# A nanobody against the ISPpu9 transposase

The binder covers a surface of the ISPpu9 transposase where a lysine-rich N-terminal loop, two helices and the loops following them come together.

Target sequence: MAEAKSKLKIINPDAAGIDIGSTVHYVCVPEGRDKQHIQKFGCFTVDLHNLAKWLKKCQVRTVAMESTGVYWIPLFQILESYKFEVKLVNARHVKNVPGRKSDVQDCQWLQQLHSYGLLQGSFRPENLFKISER

Starting nanobody: QVQLQESGGGLVQAGGSLRLSCAASGNKRGFLVMGWYRQAPGKEREFVAAISIEGFTNYADSVKGRFTISRDNAKNTVYLQMNSLKPEDTAVYYCASNLGAYWGQGTQVTVSS

This is the structural model for those sequences.
């Protein structure tokens, strides 16, 4: 309602936000990169590859997504294999925000915050994956 | 309910400084991103600065280097330190939460030449 005409400075212009679900993921890319800048994808491996390919088509370079539970892990691994920068964020910073209560709005909120440089990852699993590989 | 109360506005000469405060109350989840916007007479409201709960900031180009946003999470208060003020900084300054989900009433800042 009271959205200002002037905008925050875009820090990450090629940023996407991903709302992680147990059966589907909602993905938001910058407006104009696709006619439907918000799409949903299933959680099977083929769906996650399609998600990553769509992000490449949309010229996304950096992704913010939540890391609560375990449902993010297969997507994280696939996105890293496609060379995306992935920021893992605390769900409490992105869920149940007043006025933003749907999975669609959650991925939009993530995309907005990431584009404005207002997110810091709350978890870096590199060491965990390297340990588990050994 | 989130409520935002600004203070610290006033009249100052060009080149001077002012510090605005915004006390926030209500739902803690309404404080994830706090910021300042301003509106000069006859103009549309424009973004000034924002700060996340972790301390990451975003500044409009017109104020970068002169204004500093900060927050005290224990007090649910956000501050805007305004240095090297110019007459074009004259406006009503509004505190906002979560990029405009909630707004304060505004505080007048007037910079005279």
């Amino acid at each position: 309602m009271a959205e200002a005409k002037s905008k925050l400075k875009i820090i990450n212009p090629d940023a996407a936000g991903i709302d992680i679900g147990s059966t589907v993921h909602y993905v938001c890319v910058p407006e104009g990169r696709d006619k439907q800048h918000i799409q949903k994808f299933g959680c099977f491996t083929v769906d996650l590859h399609n998600l990553a390919k769509w992000l490449k088509k949309c010229q996304v370079r950096t992704v913010a997504m939540e890391s609560t539970g375990v449902y993010w892990i297969p997507l994280f691994q696939i996105l890293e294999s496609y060379k995306f920068e992935v920021k893992l964020v605390n769900a409490r910073h992105v869920k149940n925000v007043p006025g933003r209560k749907s999975d669609v709005q959650d991925c939009q909120w993530l995309q907005q915050l990431h584009s404005y440089g207002l997110l810091q990852g709350s978890f870096r699993p590199e060491n965990l994956f390297k340990i588990s590989e050994r | 309910q989130v409520q935002l109360q600004e203070s610290g506005g006033g009249l100052v000469q060009a080149g001077g400084s002012l510090r605005l405060s915004c006390a926030a109350s209500g739902n803690k989840r309404g404080f994830l991103v706090m910021g300042w916007y301003r509106q000069a007479p006859g103009k549309e409201r424009e973004f000034v600065a924002a700060i996340s709960i972790e301390g990451f900031t975003n500044y409009a180009d017109s104020v970068k280097g002169r204004f500093t946003i900060s927050r005290d999470n224990a007090k649910n208060t956000v501050y805007l330190q305004m240095n090297s003020l110019k007459p074009e900084d004259t406006a009503v300054y509004y505190c906002a939460s979560n990029l405009g989900a909630y707004w304060g009433q505004g505080t007048q800042v007037t910079v005279s030449s």

Residues are numbered sequentially along each chain, without an antibody numbering scheme. The nanobody's framework meets target residues A4 to K9, CDR1 touches H93 and N96, CDR2 runs from H93 to L118–Q120, and CDR3 reaches L8, V97, P98, W109 and Y116.

All structures and binding outcomes here are computed, not measured. Each variant is built on and compared with the template, the best design so far. Substitutions are always in the nanobody.

## CDR2 and CDR3

The first variant combines F56Y, N98L and Y102R. In silico, its affinity falls far below the template's. In the template, F56 lies against target L118, L119 and Q120, N98 against target V97 and W109, and Y102 against target P98. The variant adds a hydroxyl, removes an amide and brings a positive charge toward a basic surface. It yields no reliable complex, so the loss cannot be traced to any one change.

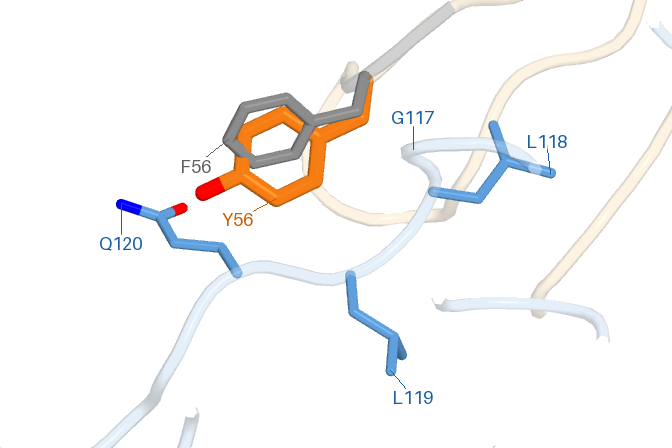
F56Y, overlaid on the template's pose near target L118, L119 and Q120, with the old side chain gray, the new one orange and target residues blue. Throughout, dashed lines are the polar contacts of just the one model drawn; the text goes by what most predictions agree on, which may be fewer bonds.

The next variant carries N98Q alone, and it and the template are predicted to bind about equally. Glutamine keeps the amide, adds one methylene and touches the same target residues, V97 and W109. Small contact gains elsewhere bring no clear benefit, and the starting design remains the template.

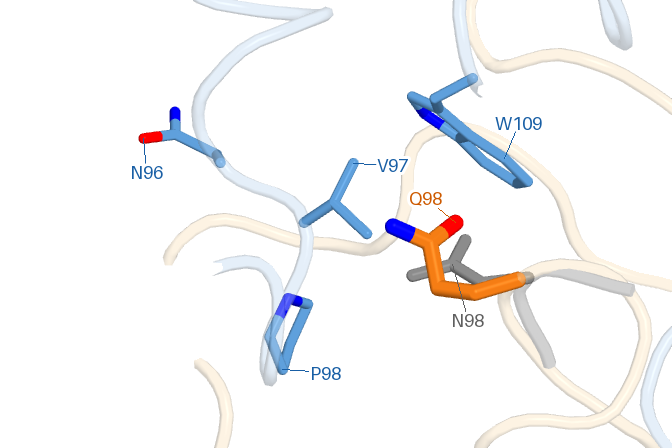
N98Q beside target V97, P98 and W109.

## CDR1 and the loop around target K95

Now R29D and G30L accompany N98Q. Think of this set as a predicted upgrade to binding. In CDR1, R29 rested against target N96, whereas D29 forms a salt bridge with target K95. G30 only grazed target P98, whereas L30 sets a hydrophobic side chain against its ring. Q98 now hydrogen bonds to the backbone of target K95, and nanobody L32 also reaches that lysine.

Since N98Q alone was neutral, the gain probably depends on the CDR1 changes, although this variant cannot separate them. All three substitutions enter the template.

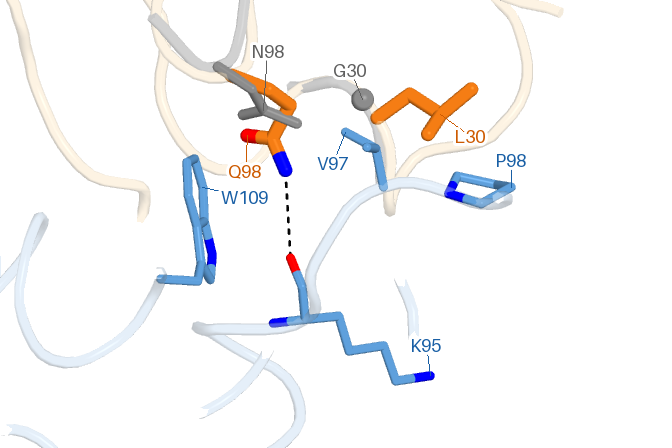
N98Q and G30L with target K95, V97, P98 and W109.

Next to this template, a variant with D29Q, E54L and Y102A is predicted to bind far worse. D29Q removes the charge that paired with target K95, and E54L removes the group that hydrogen bonded to target H93. Y102 was only brushing target V97 and P98. Losing the polar interactions is a plausible cause, but there is no dependable pose in which to check.

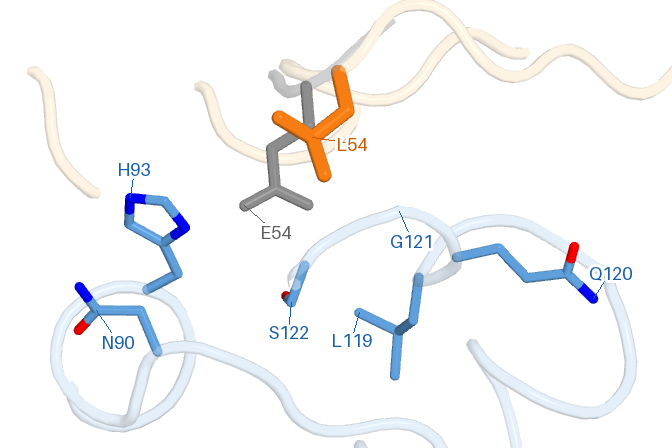
E54L near target N90, H93, L119 and Q120.

When L30K is introduced, the modelled complex is weaker. Lysine still lies against target P98, but nanobody L32 loses touch with target K95. A branched hydrocarbon probably suits the proline ring better than a flexible, charged chain, particularly on a loop that already carries target K95 and R100. L30 stays.

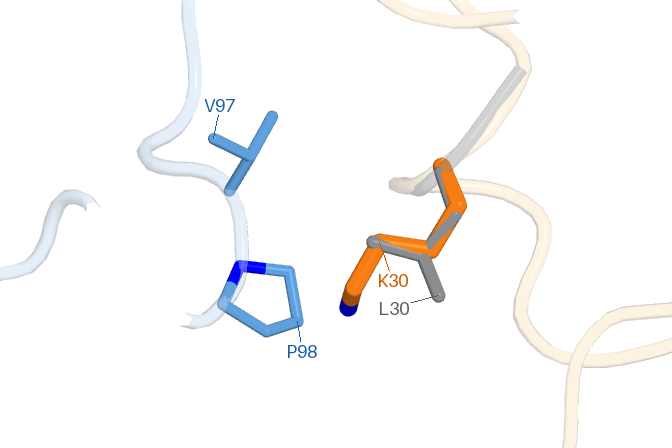
L30K beside target V97 and P98.

## The surface around target H93

In silico, the E54Y variant's affinity is on par with the template's. Tyrosine preserves the hydrogen bond to target H93 and the contact with target Q120, and extends to target L119. Meanwhile nanobody I53 slips off target H93, and L32 and Q98 lose contacts too, perhaps offsetting the gain. A negative charge therefore seems dispensable at position 54, though the template keeps glutamate.

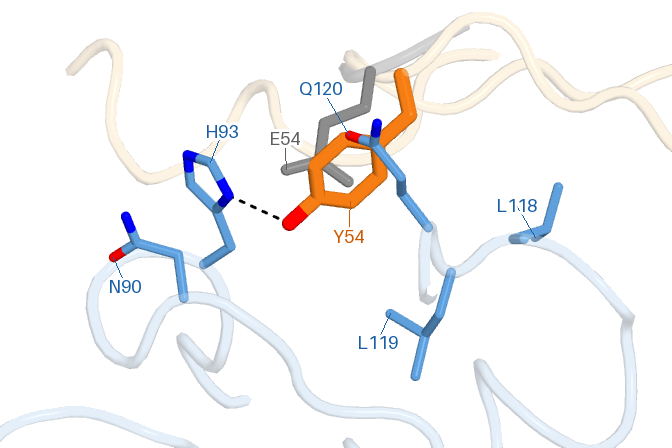
E54Y among target H93, L119 and Q120.

Against the template, the combination of V33Y, S52R and Q98P is predicted to bind much more weakly. The nanobody adopts a different pose. Position 33, formerly just within reach of target L113 and L118, now meets target V97 and P98. Position 52 leaves target L118 and hydrogen bonds to the backbone of target P98. Proline at 98 makes no lasting contact, giving up target K95, V97 and W109. Two bulkier side chains and a stiffer CDR3 may not fit the original arrangement, but their effects cannot be separated.

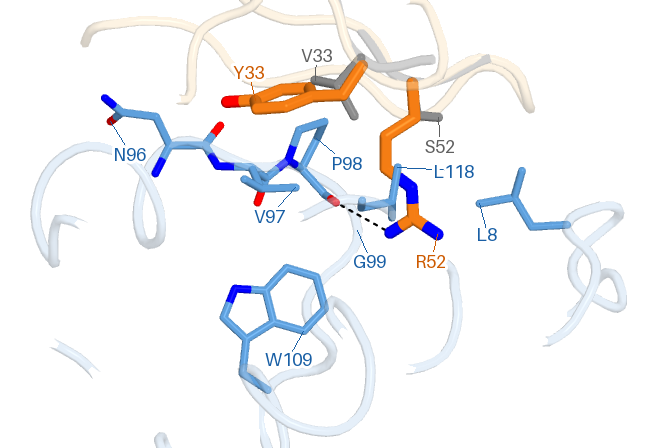
S52R and V33Y, with the template overlaid on the new pose, near target V97, P98, W109 and L118.

L32R is a predicted downgrade to binding. Leucine nestles against target H93 and K95, while arginine leaves both and merely skims target R92. Flanked by target R92 and K95, this site probably disfavors another positive charge. The template retains L32.

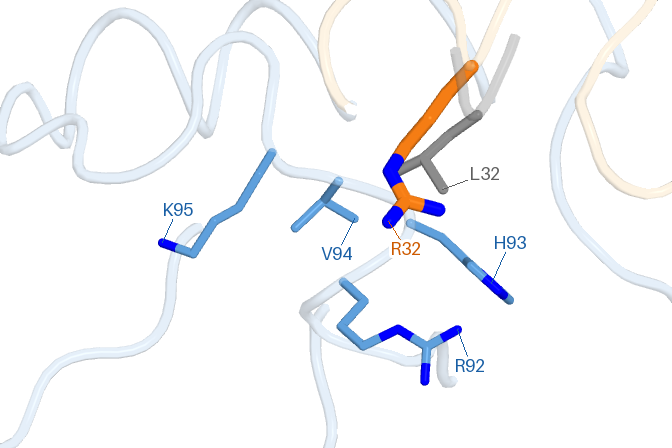
L32R beside target R92, H93 and K95.

## CDR3 and the patch around target W109

Compared with the template, a variant with L32F, I53W and L99Y is expected to bind far worse. Each substitution puts an aromatic ring in place of an aliphatic side chain. L32 and I53 both touched target H93, and L99 sat among target L8, W109 and Y116. Crowding is a reasonable guess, but no trustworthy complex emerges to show where.

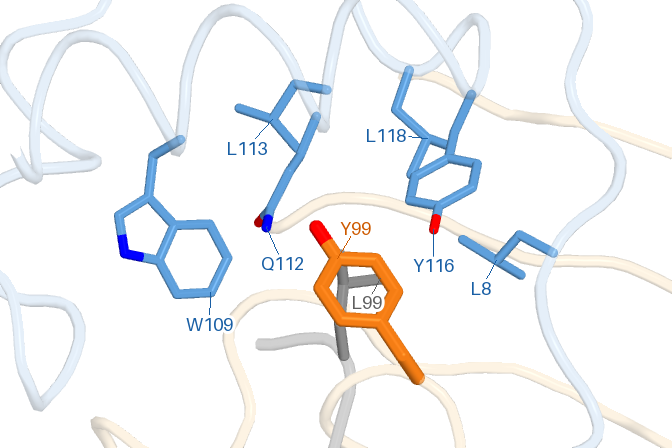
L99Y near target L8, W109, L113 and Y116.

When E54L, T57S and L99N are introduced together, the predicted complex is much weaker, and its pose is again uncertain. T57 had only marginal contact with target G117 and L118. The other changes look more disruptive: leucine cannot hydrogen bond to target H93, and asparagine offers a polar amide to a hydrophobic patch. Neither is isolated here.

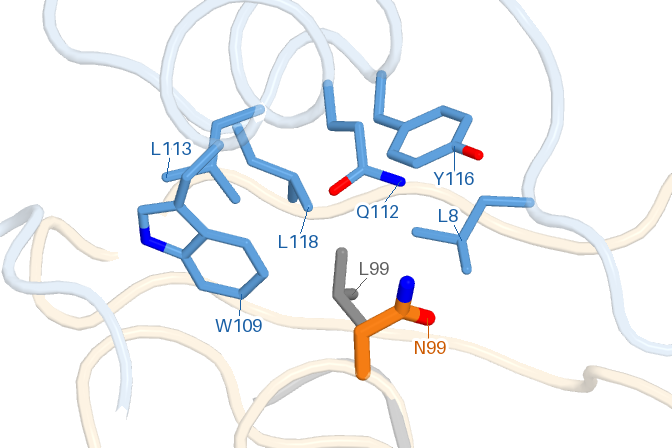
L99N, overlaid on the template's pose, near target L8, W109 and Y116.

The next variant carries only L99Y. In silico, its affinity drops sharply from the template's. This substitution is enough to leave the nanobody without a convincing pose, so it could account for the earlier result with three aromatic replacements. The space between target L8, W109 and Y116 probably accommodates leucine more easily than a long ring ending in a hydroxyl that needs a partner.

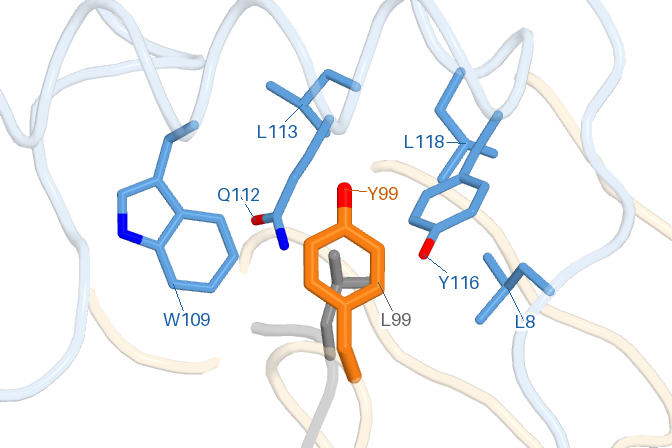
L99Y on its own, among target L8, W109, L113 and Y116.

Set against the template, E54D, L99F and Y102L together give far weaker predicted binding. D54 keeps the hydrogen bond to target H93, but the shorter chain no longer reaches target Q120. L102 loses the tyrosine's faint contact with target V97 and P98. F99 retains leucine's partners and adds target Q112, L113 and L118. Touching more of the target evidently need not mean fitting it better, and the contacts do not explain so large a loss.

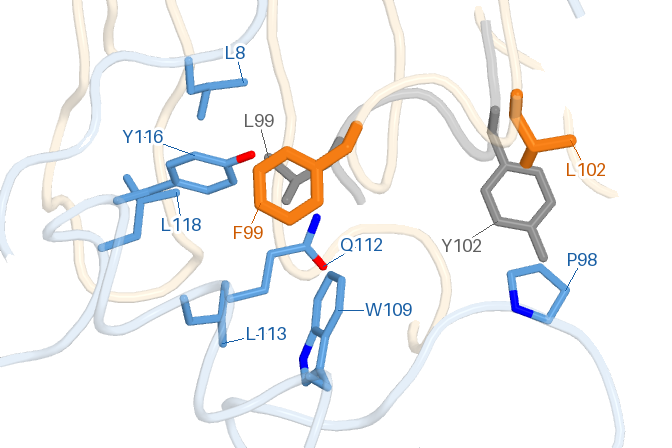
L99F and Y102L with target L8, P98, W109 and Y116.

Taken together, E54Q, F56I and L99F amount to a predicted downgrade. Q54 preserves glutamate's interactions with target H93 and Q120, and F99 again spreads across the patch. I56 holds target L118 and Q120 but misses L119, while nanobody L32 loses target H93. Both variants with F99 fall below the template, which casts suspicion on the ring without isolating it. L99 stays.

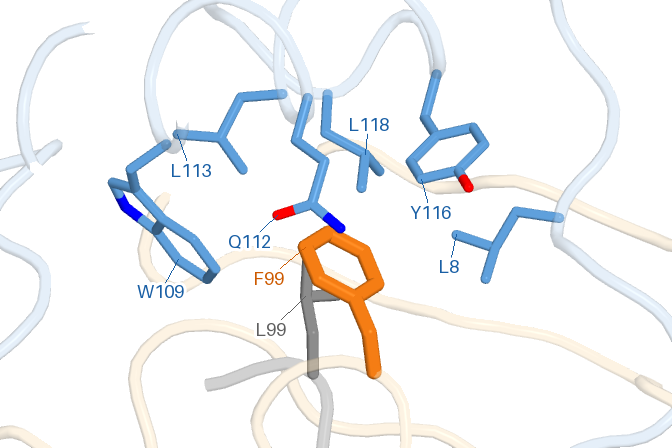
L99F among target L8, W109, Q112, L113, Y116 and L118.

## The loops around target L118 and P98

Next to the template, the F56L variant is predicted to bind better. Leucine meets the same target residues as phenylalanine, L118, L119 and Q120, and nanobody R45 gains a contact with target A4. These contacts do not clearly explain the improvement. A smaller, nonplanar side chain may settle more comfortably on this loop while still reaching target L119, which isoleucine missed. F56L joins the template.

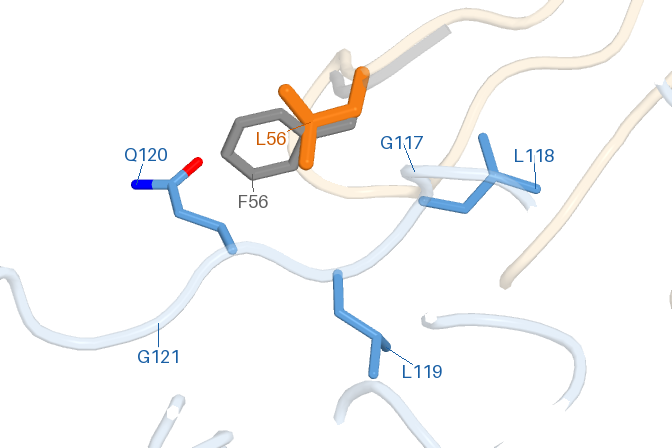
F56L against target L118, L119 and Q120.

When L30G restores the original glycine, the modelled complex is weaker than the template's. Leucine covered target V97 and P98, and glycine offers only a backbone hydrogen bond to target N96. Contacts gained by nanobody L32, V33 and D61 do not make up the difference, and R45 leaves target A4. Together with L30K, this suggests that hydrophobic packing at position 30 contributes in its own right. Leucine is retained.

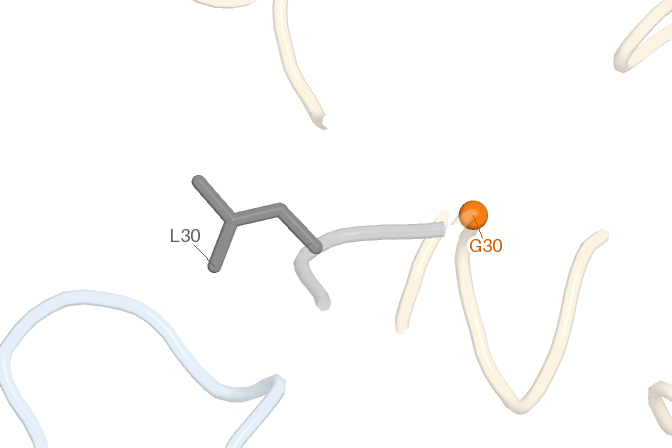
L30G, with the template overlaid on the new pose and no target residue close enough to be drawn.

## What the target favors

The best design carries R29D, G30L, F56L and N98Q. It is predicted to bind far better than the starting nanobody, with a confidently modelled interface.

Final sequence: QVQLQESGGGLVQAGGSLRLSCAASGNKDLFLVMGWYRQAPGKEREFVAAISIEGLTNYADSVKGRFTISRDNAKNTVYLQMNSLKPEDTAVYYCASQLGAYWGQGTQVTVSS

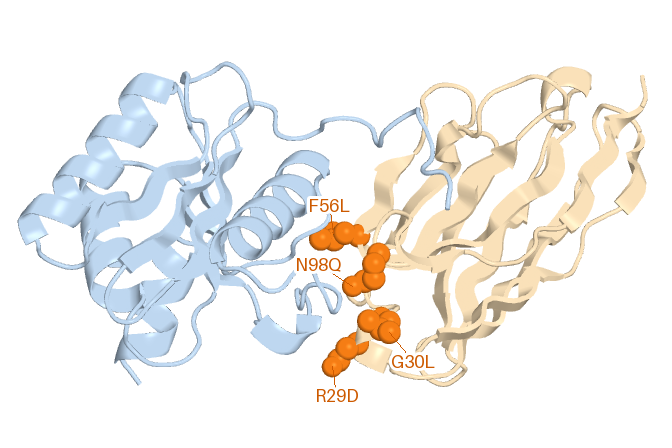
The final complex, with the target pale blue, the nanobody pale orange and side chains that differ from the start as orange spheres.

The predictions favor leucine at four nanobody positions: 30 against target V97 and P98, 32 against target H93 and K95, 56 against target L118–Q120, and 99 among target L8, W109 and Y116. Single substitutions support each choice.

Polar partners complete the interface. Aspartate at 29 pairs with target K95, although its contribution is never isolated. Position 54 appears to suit a side chain that hydrogen bonds to target H93, with glutamate and tyrosine performing alike. An amide suits position 98, where glutamine can reach the backbone of target K95. Nanobody F47, N58 and D61 hold target K7–K9 in the model, but are never varied.

The predictions argue against positive charge at 30 or 32, glycine at 30 and tyrosine at 99. Evidence against phenylalanine or asparagine at 99, leucine at 54, proline at 98 and bulky residues at 33 and 52 is less certain, since it comes only from combined substitutions.